A Minibinder Against the Ribonuclease VapC: Substitutions at the Interface

Two adjacent phenylalanines on a helix are the most distinctive feature of the site studied here, because large aromatic side chains offer a binder a broad nonpolar surface. The site belongs to the ribonuclease VapC from Thermodesulfobacteriota; VapC proteins are the toxin halves of toxin-antitoxin pairs.

Target sequence: MNVLIDTSAWIDFFRNTDGAAGDLVADLIRLDRAYLTGPVMAELLHGVRSKREATQLHSVFATIPVLEISQKDWIATGNTLHTLRKKGLTIPLTDVLIASVAIANNMPILTLDKHFRHLSAECIQIP

Starting binder, a minibinder of 65 residues: MSEELVRRFLRAEPRIAYADDMYHGIQRLLRAYERDPSEAVLALLERFAEIYPEEIYSDEDEEAR

The two are predicted to dock like this:
């Protein structure tokens, strides 16, 4: 099963000793089932603290396949944000975009971010 | 050869982990490789070795290539 990995799970993978989400990231990489998106790559690069960290990220980006974001994904994102606003929910555009891409590709998302509970994308159960 | 790279990472771990907060990703990949060797993990470890050349390929490690 191919899985779109959100920024929070990547951070757990890179920076936390015993995180279950990070352990799943490693297993998904091992199985060739891990996927990236542009927003995730941008968020990770924004958070680097050194050239070595950036180089580590670029190594991952060169190895892990990246899902393309289409015009349909952007439109779905805008429509979803509108619906969420009507429900009184404020969820970052990037989270909604990631969810839209996941739905378009029939992929569940691995994330620690609770915003995804309000989105229709399937989320991986973290033990 | 791939097992030597893993051994070099394991030996270098205290020095790298002390200096680099993102070493936990490498630790996870080493554990995953040890449980079930894979080309995907090895390819990443080979790239990561370029980040820590002195720690991985120190003069003390004259045994293998």
């Amino acid at each position: 099963m191919n899985v779109l990995i959100d920024t929070s799970a990547w951070i757990d993978f890179f920076r936390n000793t015993d995180g279950a989400a990070g352990d799943l990231v490693a297993d998904l990489i091992r199985l060739d089932r891990a996927y990236l998106t542009g927003p995730v790559m941008a968020e990770l690069l924004h958070g680097v603290r050194s050239k070595r960290e950036a180089t580590q990220l670029h190594s991952v980006f060169a190895t892990i396949p990246v899902l393309e974001i289409s015009q349909k994904d952007w439109i779905a994102t805008g429509n979803t944000l509108h619906t969420l606003r009507k429900k009184g929910l404020t969820i970052p555009l990037t989270d909604v975009l990631i969810a839209s891409v996941a739905i378009a590709n029939n992929m569940p998302i691995l994330t620690l971010d609770k915003h995804f509970r309000h989105l229709s994308a399937e989320c991986i159960q973290i033990p | 050869m791939s097992e030597e790279l893993v051994r070099r990472f394991l030996r270098a771990e205290p020095r790298i982990a002390y200096a680099d907060d993102m070493y936990h990703g490498i630790q996870r990949l080493l554990r995953a490789y040890e449980r079930d060797p894979s080309e995907a993990v090895l390819a990443l470890l080979e790239r990561f070795a370029e980040i820590y050349p002195e720690e991985i390929y120190s003069d003390e490690d004259e045994e293998a290539r």

The phenylalanines are the target's F13 and F14. Around them lie charged residues (R15, D23, D27, R30, R52 and E53) and a smaller, mostly uncharged patch formed by Q56, S59, V60 and T63. In the starting design, the binder's M22 lay against F14, its R28 reached F13 and D23, and its F48 covered Q56, S59 and V60.

Everything below is computed: the structures are predictions, and the verdicts on binding derive from interface scores calculated on them, not from measurement. Each trial was compared with the incumbent, the best design up to that point.

1. Trial 1 combined G25->L + S38->D + V41->W. When these were introduced, the predicted complex with the target became much weaker, and the incumbent stayed. In the incumbent, G25 on helix 2 shared a backbone-to-backbone hydrogen bond with the target's F13, V41 on helix 3 lay against the target's R30, and S38 in a loop only grazed R30. The variant gave no reliable placement of the binder, so no new contacts can be read. Bulk at the glycine may have been costly, but the three changes were not separated.

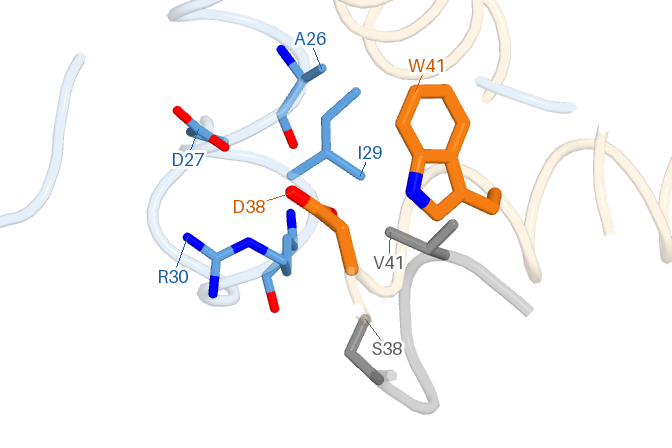
V41->W and S38->D, with old side chains in gray, new ones in orange and target residues A26, D27, I29 and R30 in blue, the variant laid onto the earlier design's pose. The close-ups each come from a single predicted structure, whose polar contacts are dashed; some don't hold up in repeat predictions, and the text doesn't count them.

2. Trial 2 combined R47->L + E55->D. With both in place, the incumbent was predicted to be matched as a binder of the target, not outperformed, so neither was carried forward. On helix 3, R47 had rested against the target's S59, and L47 did the same. On helix 4, E55 had formed a salt bridge with the target's R52, whereas D55 made no steady contact. The shorter acidic side chain probably fell short of R52, at no visible cost in this pairing.

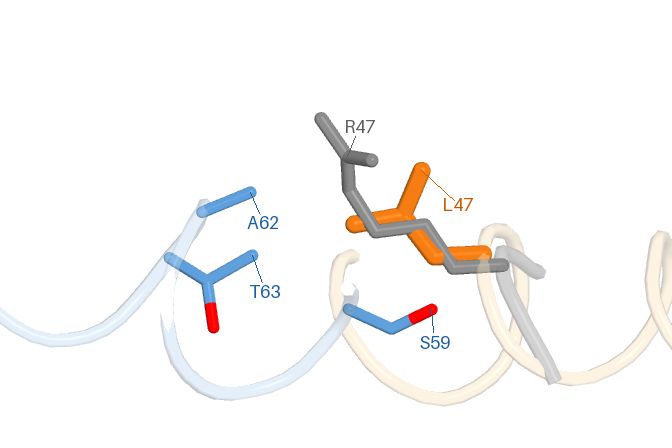
R47->L beside target residues S59, A62 and T63.

3. Trial 3 tested R28->K alone. Predicted affinity was retained from the incumbent, which stayed in place. R28, on helix 2, had used its side chain to hydrogen-bond to the backbone of the target's D12, F13, N16, T17 and G19, and it also formed a salt bridge with D23. K28 kept the bonds to D12, F13 and N16 and the contact with F13 and G22, but lost the salt bridge. Lysine is also positively charged, which may be why the exchange was tolerated.

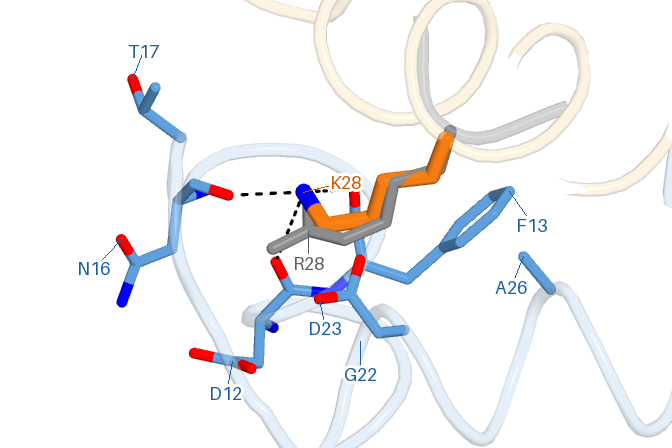
R28->K beside target residues D12, F13, N16, T17, G22, D23 and A26.

4. Trial 4 tested D20->S alone. This variant was predicted to bind the target better, and it became the incumbent, carrying S20 forward. D20, in the loop before helix 2, had sat near the target's E53, negative facing negative. S20 made only slight contact with E53 and Q56. Relief of that repulsion is the likely reason. Nearby, the backbone of the binder's M22 gained a hydrogen bond to Q56, and R47 came to rest against T63.

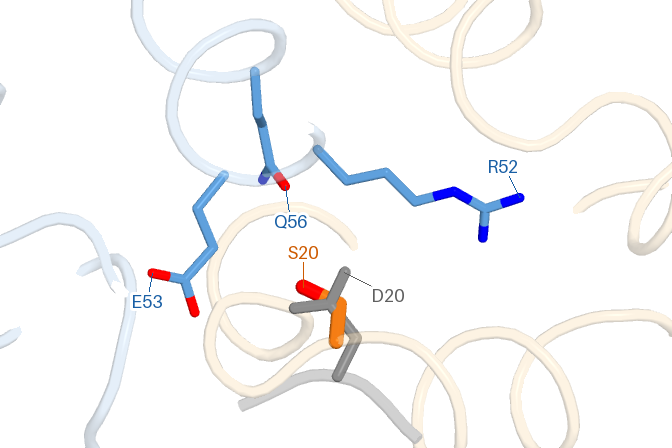
D20->S beside target residues R52, E53 and Q56.

5. Trial 5 repeated R28->K, now alongside S20. When it was introduced, the predicted complex was no different in strength, and R28 was kept. Again K28 held the backbone of the target's D12, F13 and N16 and gave up the salt bridge with D23. The binder's L29 gained contact with A26, S38 with R30 and L44 with S59. The retained positive charge remains a reasonable explanation for the tie.

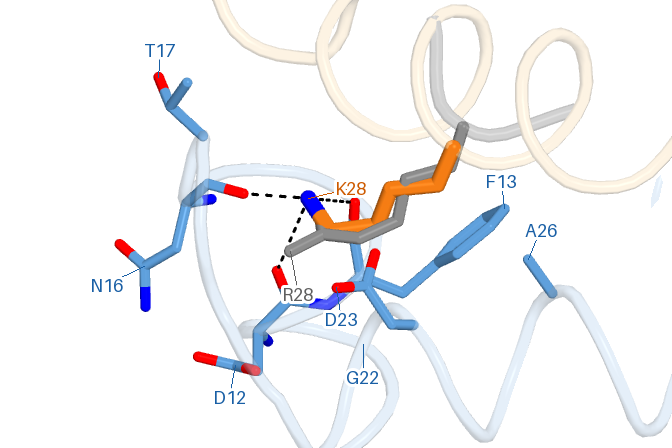
R28->K, in the background carrying S20, beside target residues D12, F13, N16, T17, G22, D23 and A26.

6. Trial 6 tested E55->K alone. With it, the incumbent was predicted to remain the better binder of the target, and E55 was kept. The salt bridge between E55 and the target's R52 was replaced by two positive charges close together. Repulsion probably explains the loss: in trial 2, D55 merely lost the attraction, while K55 opposed R52.

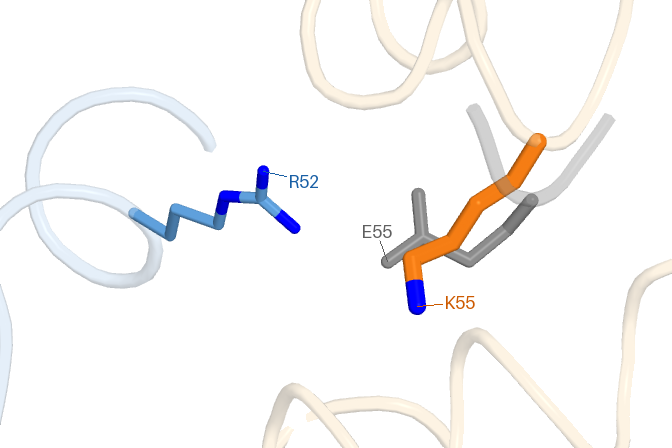
E55->K beside target residue R52.

7. Trial 7 tested S38->W alone. Predicted affinity was greatly diminished versus the incumbent, which stayed. S38 had made only light contact with the target's R30, so little was lost by removing serine itself. With W38, the prediction no longer placed the binder dependably. The likely problem is the size of tryptophan in a loop that had held a small residue against the target.

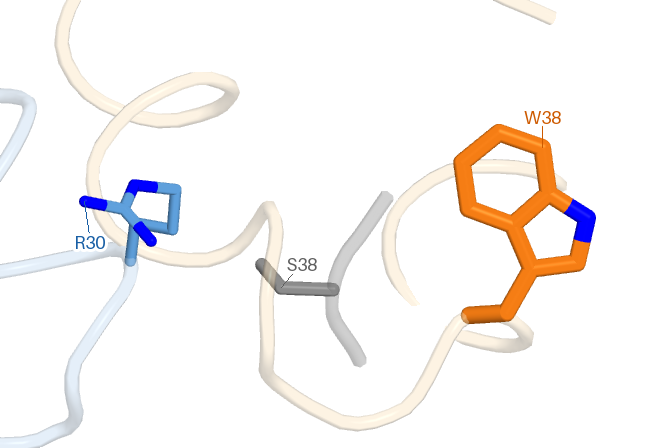
S38->W beside target residue R30, the variant laid onto the earlier design's pose.

8. Trial 8 combined A19->S + G25->D + F48->L. This variant was predicted to bind the target much worse, and none of the three was kept. A19, on helix 1, had touched the target's R52 only lightly. G25 had its backbone bond with F13, and F48, on helix 3, covered Q56, S59 and V60. No trustworthy pose emerged. The loss of the aromatic ring at 48 and the added charge at 25 are both plausible causes, and the trial cannot divide the blame.

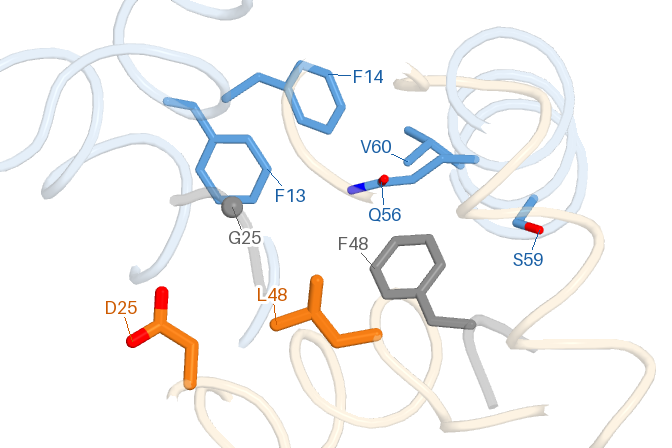
F48->L and G25->D beside target residues F13, F14, Q56, S59 and V60, the variant laid onto the earlier design's pose.

9. Trial 9 tested H24->Y alone. When it was introduced, the predicted complex was about as tight as before, and H24 was kept. H24, at the start of helix 2, had shared a backbone-to-backbone bond with the target's F14, lain against R15, N16 and T17, and hydrogen-bonded to T17. Y24 kept the backbone bond and those neighbors, added contact with F14, and lost the bond to T17. The extra aromatic contact may have offset the lost bond.

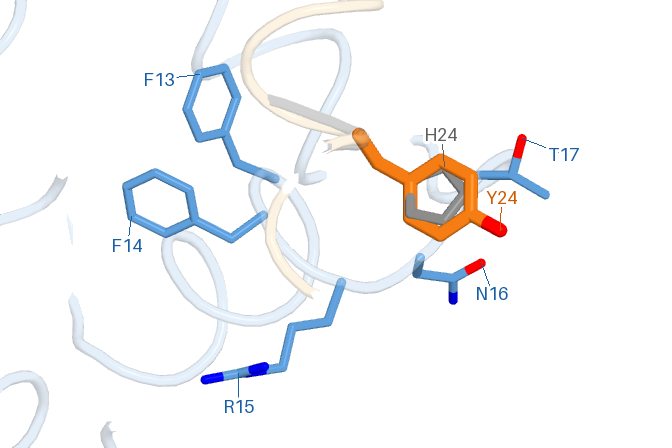
H24->Y beside target residues F13, F14, R15, N16 and T17.

10. Trial 10 combined D21->Y + F48->L. With both, the incumbent was predicted to be by far the better binder of the target, and it stayed. D21, in the loop, had formed a salt bridge with the target's R49 while sitting near E53, a like charge. F48 had its usual contacts with Q56, S59 and V60. The binder again lacked a dependable placement. L48 was present in both this trial and trial 8, which is suggestive, but it was never tested alone.

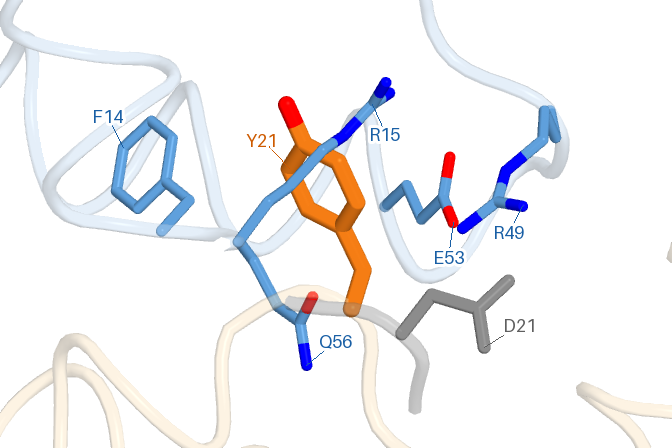
D21->Y beside target residues F14, R15, R49, E53 and Q56.

11. Trial 11 tested F48->H alone. Predicted affinity was diminished versus the incumbent, and F48 was kept. H48 gained a hydrogen bond to the target's Q56 and still lay against it, but contact with S59 and V60 disappeared. Elsewhere, the binder's L29 lost its contact with I29. The smaller, more polar ring probably suited this patch less well than phenylalanine.

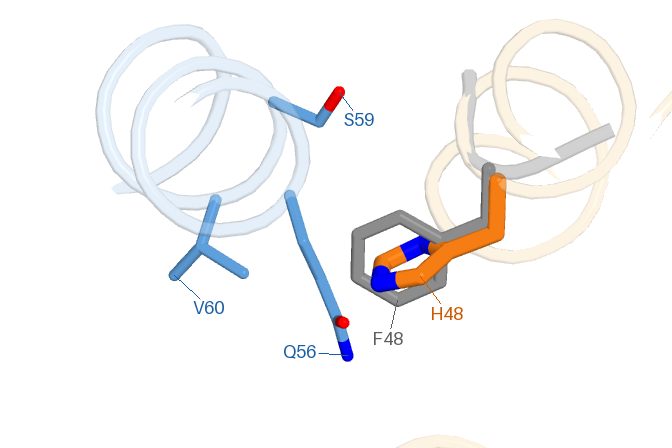
F48->H beside target residues Q56, S59 and V60.

12. Trial 12 combined H24->P + A32->R. This variant was predicted to bind the target better, and both substitutions were carried forward. P24 gave up the backbone bond with the target's F14 and the bond to T17, yet still lay against F14, R15, N16 and T17. A32, on helix 2, had scarcely met R30; R32 formed salt bridges with D23 and D27 and hydrogen-bonded to the backbone of D23. The new charge pairing is the likelier source of gain, though the two were not tested apart.

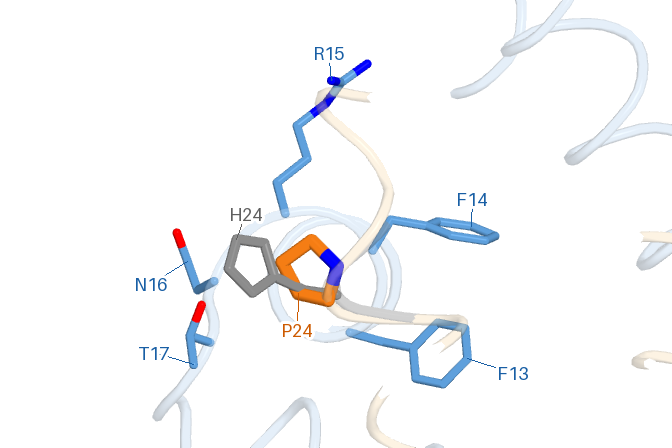
H24->P beside target residues F13, F14, R15, N16 and T17.

13. Trial 13 combined R28->K + A40->V + I51->V. When these were introduced, the predicted complex became tighter, and all three were carried forward. K28 again lost the salt bridge with the target's D23, but kept hydrogen bonds to the backbone of F13 and N16. On helix 3, V40 lay against I29 and D32, where A40 had made only light contact, and V51 kept every contact of I51. Since R28->K alone had twice brought no change, the larger nonpolar side chain at 40 may have helped, but that was not isolated.

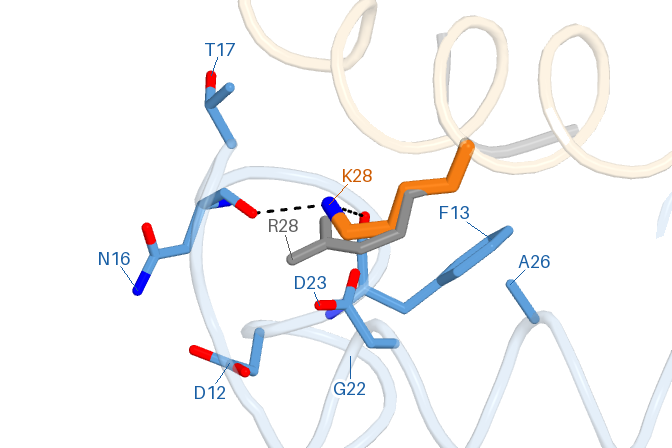
R28->K beside target residues D12, F13, N16, T17, G22, D23 and A26.

14. Trial 14 tested R47->L alone. With it, the incumbent was predicted to be much the better binder of the target, and R47 was kept. L47 still rested against the target's S59, as R47 had. Away from the substitution, D21 lost its salt bridge with R49 and M22 its contact with F14, while K28 gained a salt bridge with D23. These contacts do not explain so large a drop, particularly as L47 had been tolerated beside D55 in trial 2.

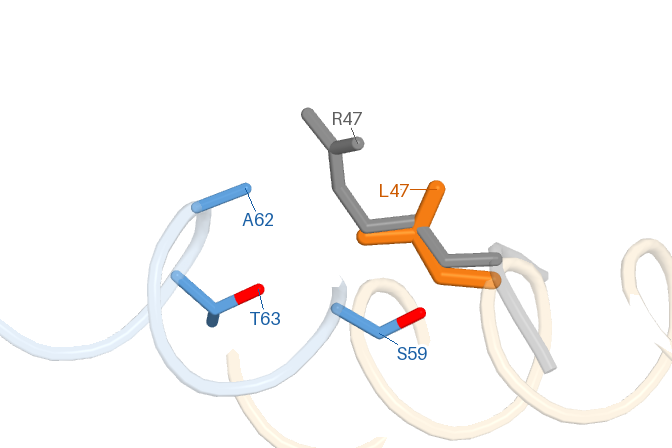
R47->L, in the background carrying K28 and V40, beside target residues S59, A62 and T63.

15. Trial 15 combined Y23->W + D36->T + V40->A + F48->Q. Predicted affinity was diminished versus the incumbent, and none was kept. W23 touched the target's F14 as lightly as Y23 had. T36 lost the salt bridge with R30, and A40 lost the firmer contact with I29 and D32. Q48 hydrogen-bonded to Q56 and S59 but no longer covered V60. Lost charge pairing and nonpolar contact could both have contributed; their shares are unknown.

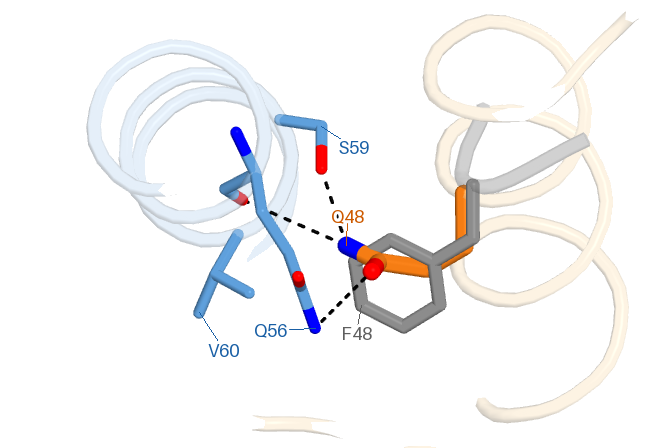
F48->Q beside target residues Q56, S59 and V60.

16. Trial 16 combined L10->R + Y18->E + D21->G + Y52->F. This variant was predicted to bind the target better, and all four were carried forward. Positions 10 and 18, on helix 1, had no steady target contact before or after. G21 lost the salt bridge with the target's R49 but also the like charge near E53, and its backbone hydrogen-bonded to R15 and E53. F52 exchanged a hydrogen bond to Q56 for contact with Q56, keeping R52. Removing the acid near E53 may have helped, as at position 20, but the four were not separated.

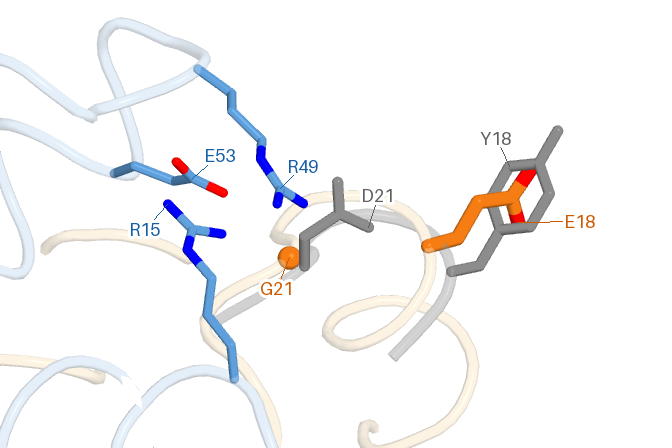
D21->G and Y18->E beside target residues R15, R49 and E53.

The best design overall was the one from trial 16, predicted to bind far better than the starting design. It combines L10->R, Y18->E, D20->S, D21->G, H24->P, R28->K, A32->R, A40->V, I51->V and Y52->F.

Final binder: MSEELVRRFRRAEPRIAEASGMYPGIQKLLRRYERDPSEVVLALLERFAEVFPEEIYSDEDEEAR

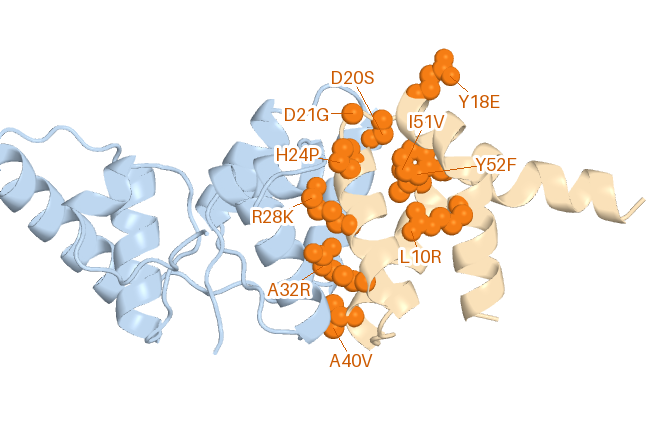
The whole final complex, with the target in pale blue, the binder in pale orange and side chains that differ from the start as orange spheres.

What this target wants from a binder, as far as the predictions show, is a nonpolar core with charges matched around it. Position 48 calls for phenylalanine against the target's Q56, S59 and V60: histidine alone was predicted to be worse, and leucine and glutamine appeared only in losing combinations. M22 and L29, never substituted, supply nonpolar contact near F13 and F14, and valine at 40 is favored with less certainty.

Near the target's D23 and D27, the predictions favor positive side chains: arginine at 32, and either arginine or lysine at 28. Near R52, position 55 should not be positive; glutamate was retained, and aspartate was tolerated in one pairing. Near E53, position 20 is better as serine than as aspartate, and glycine at 21 belongs to the best design, though its own share is unproven.

The predictions also advise against tryptophan at 38. Glycine at 25 is best left alone, since both replacements sat in failed combinations, and so is arginine at 47, whose exchange for leucine gave conflicting results. Proline at 24 is acceptable in its winning combination. Whether any of these designs truly binds remains to be measured.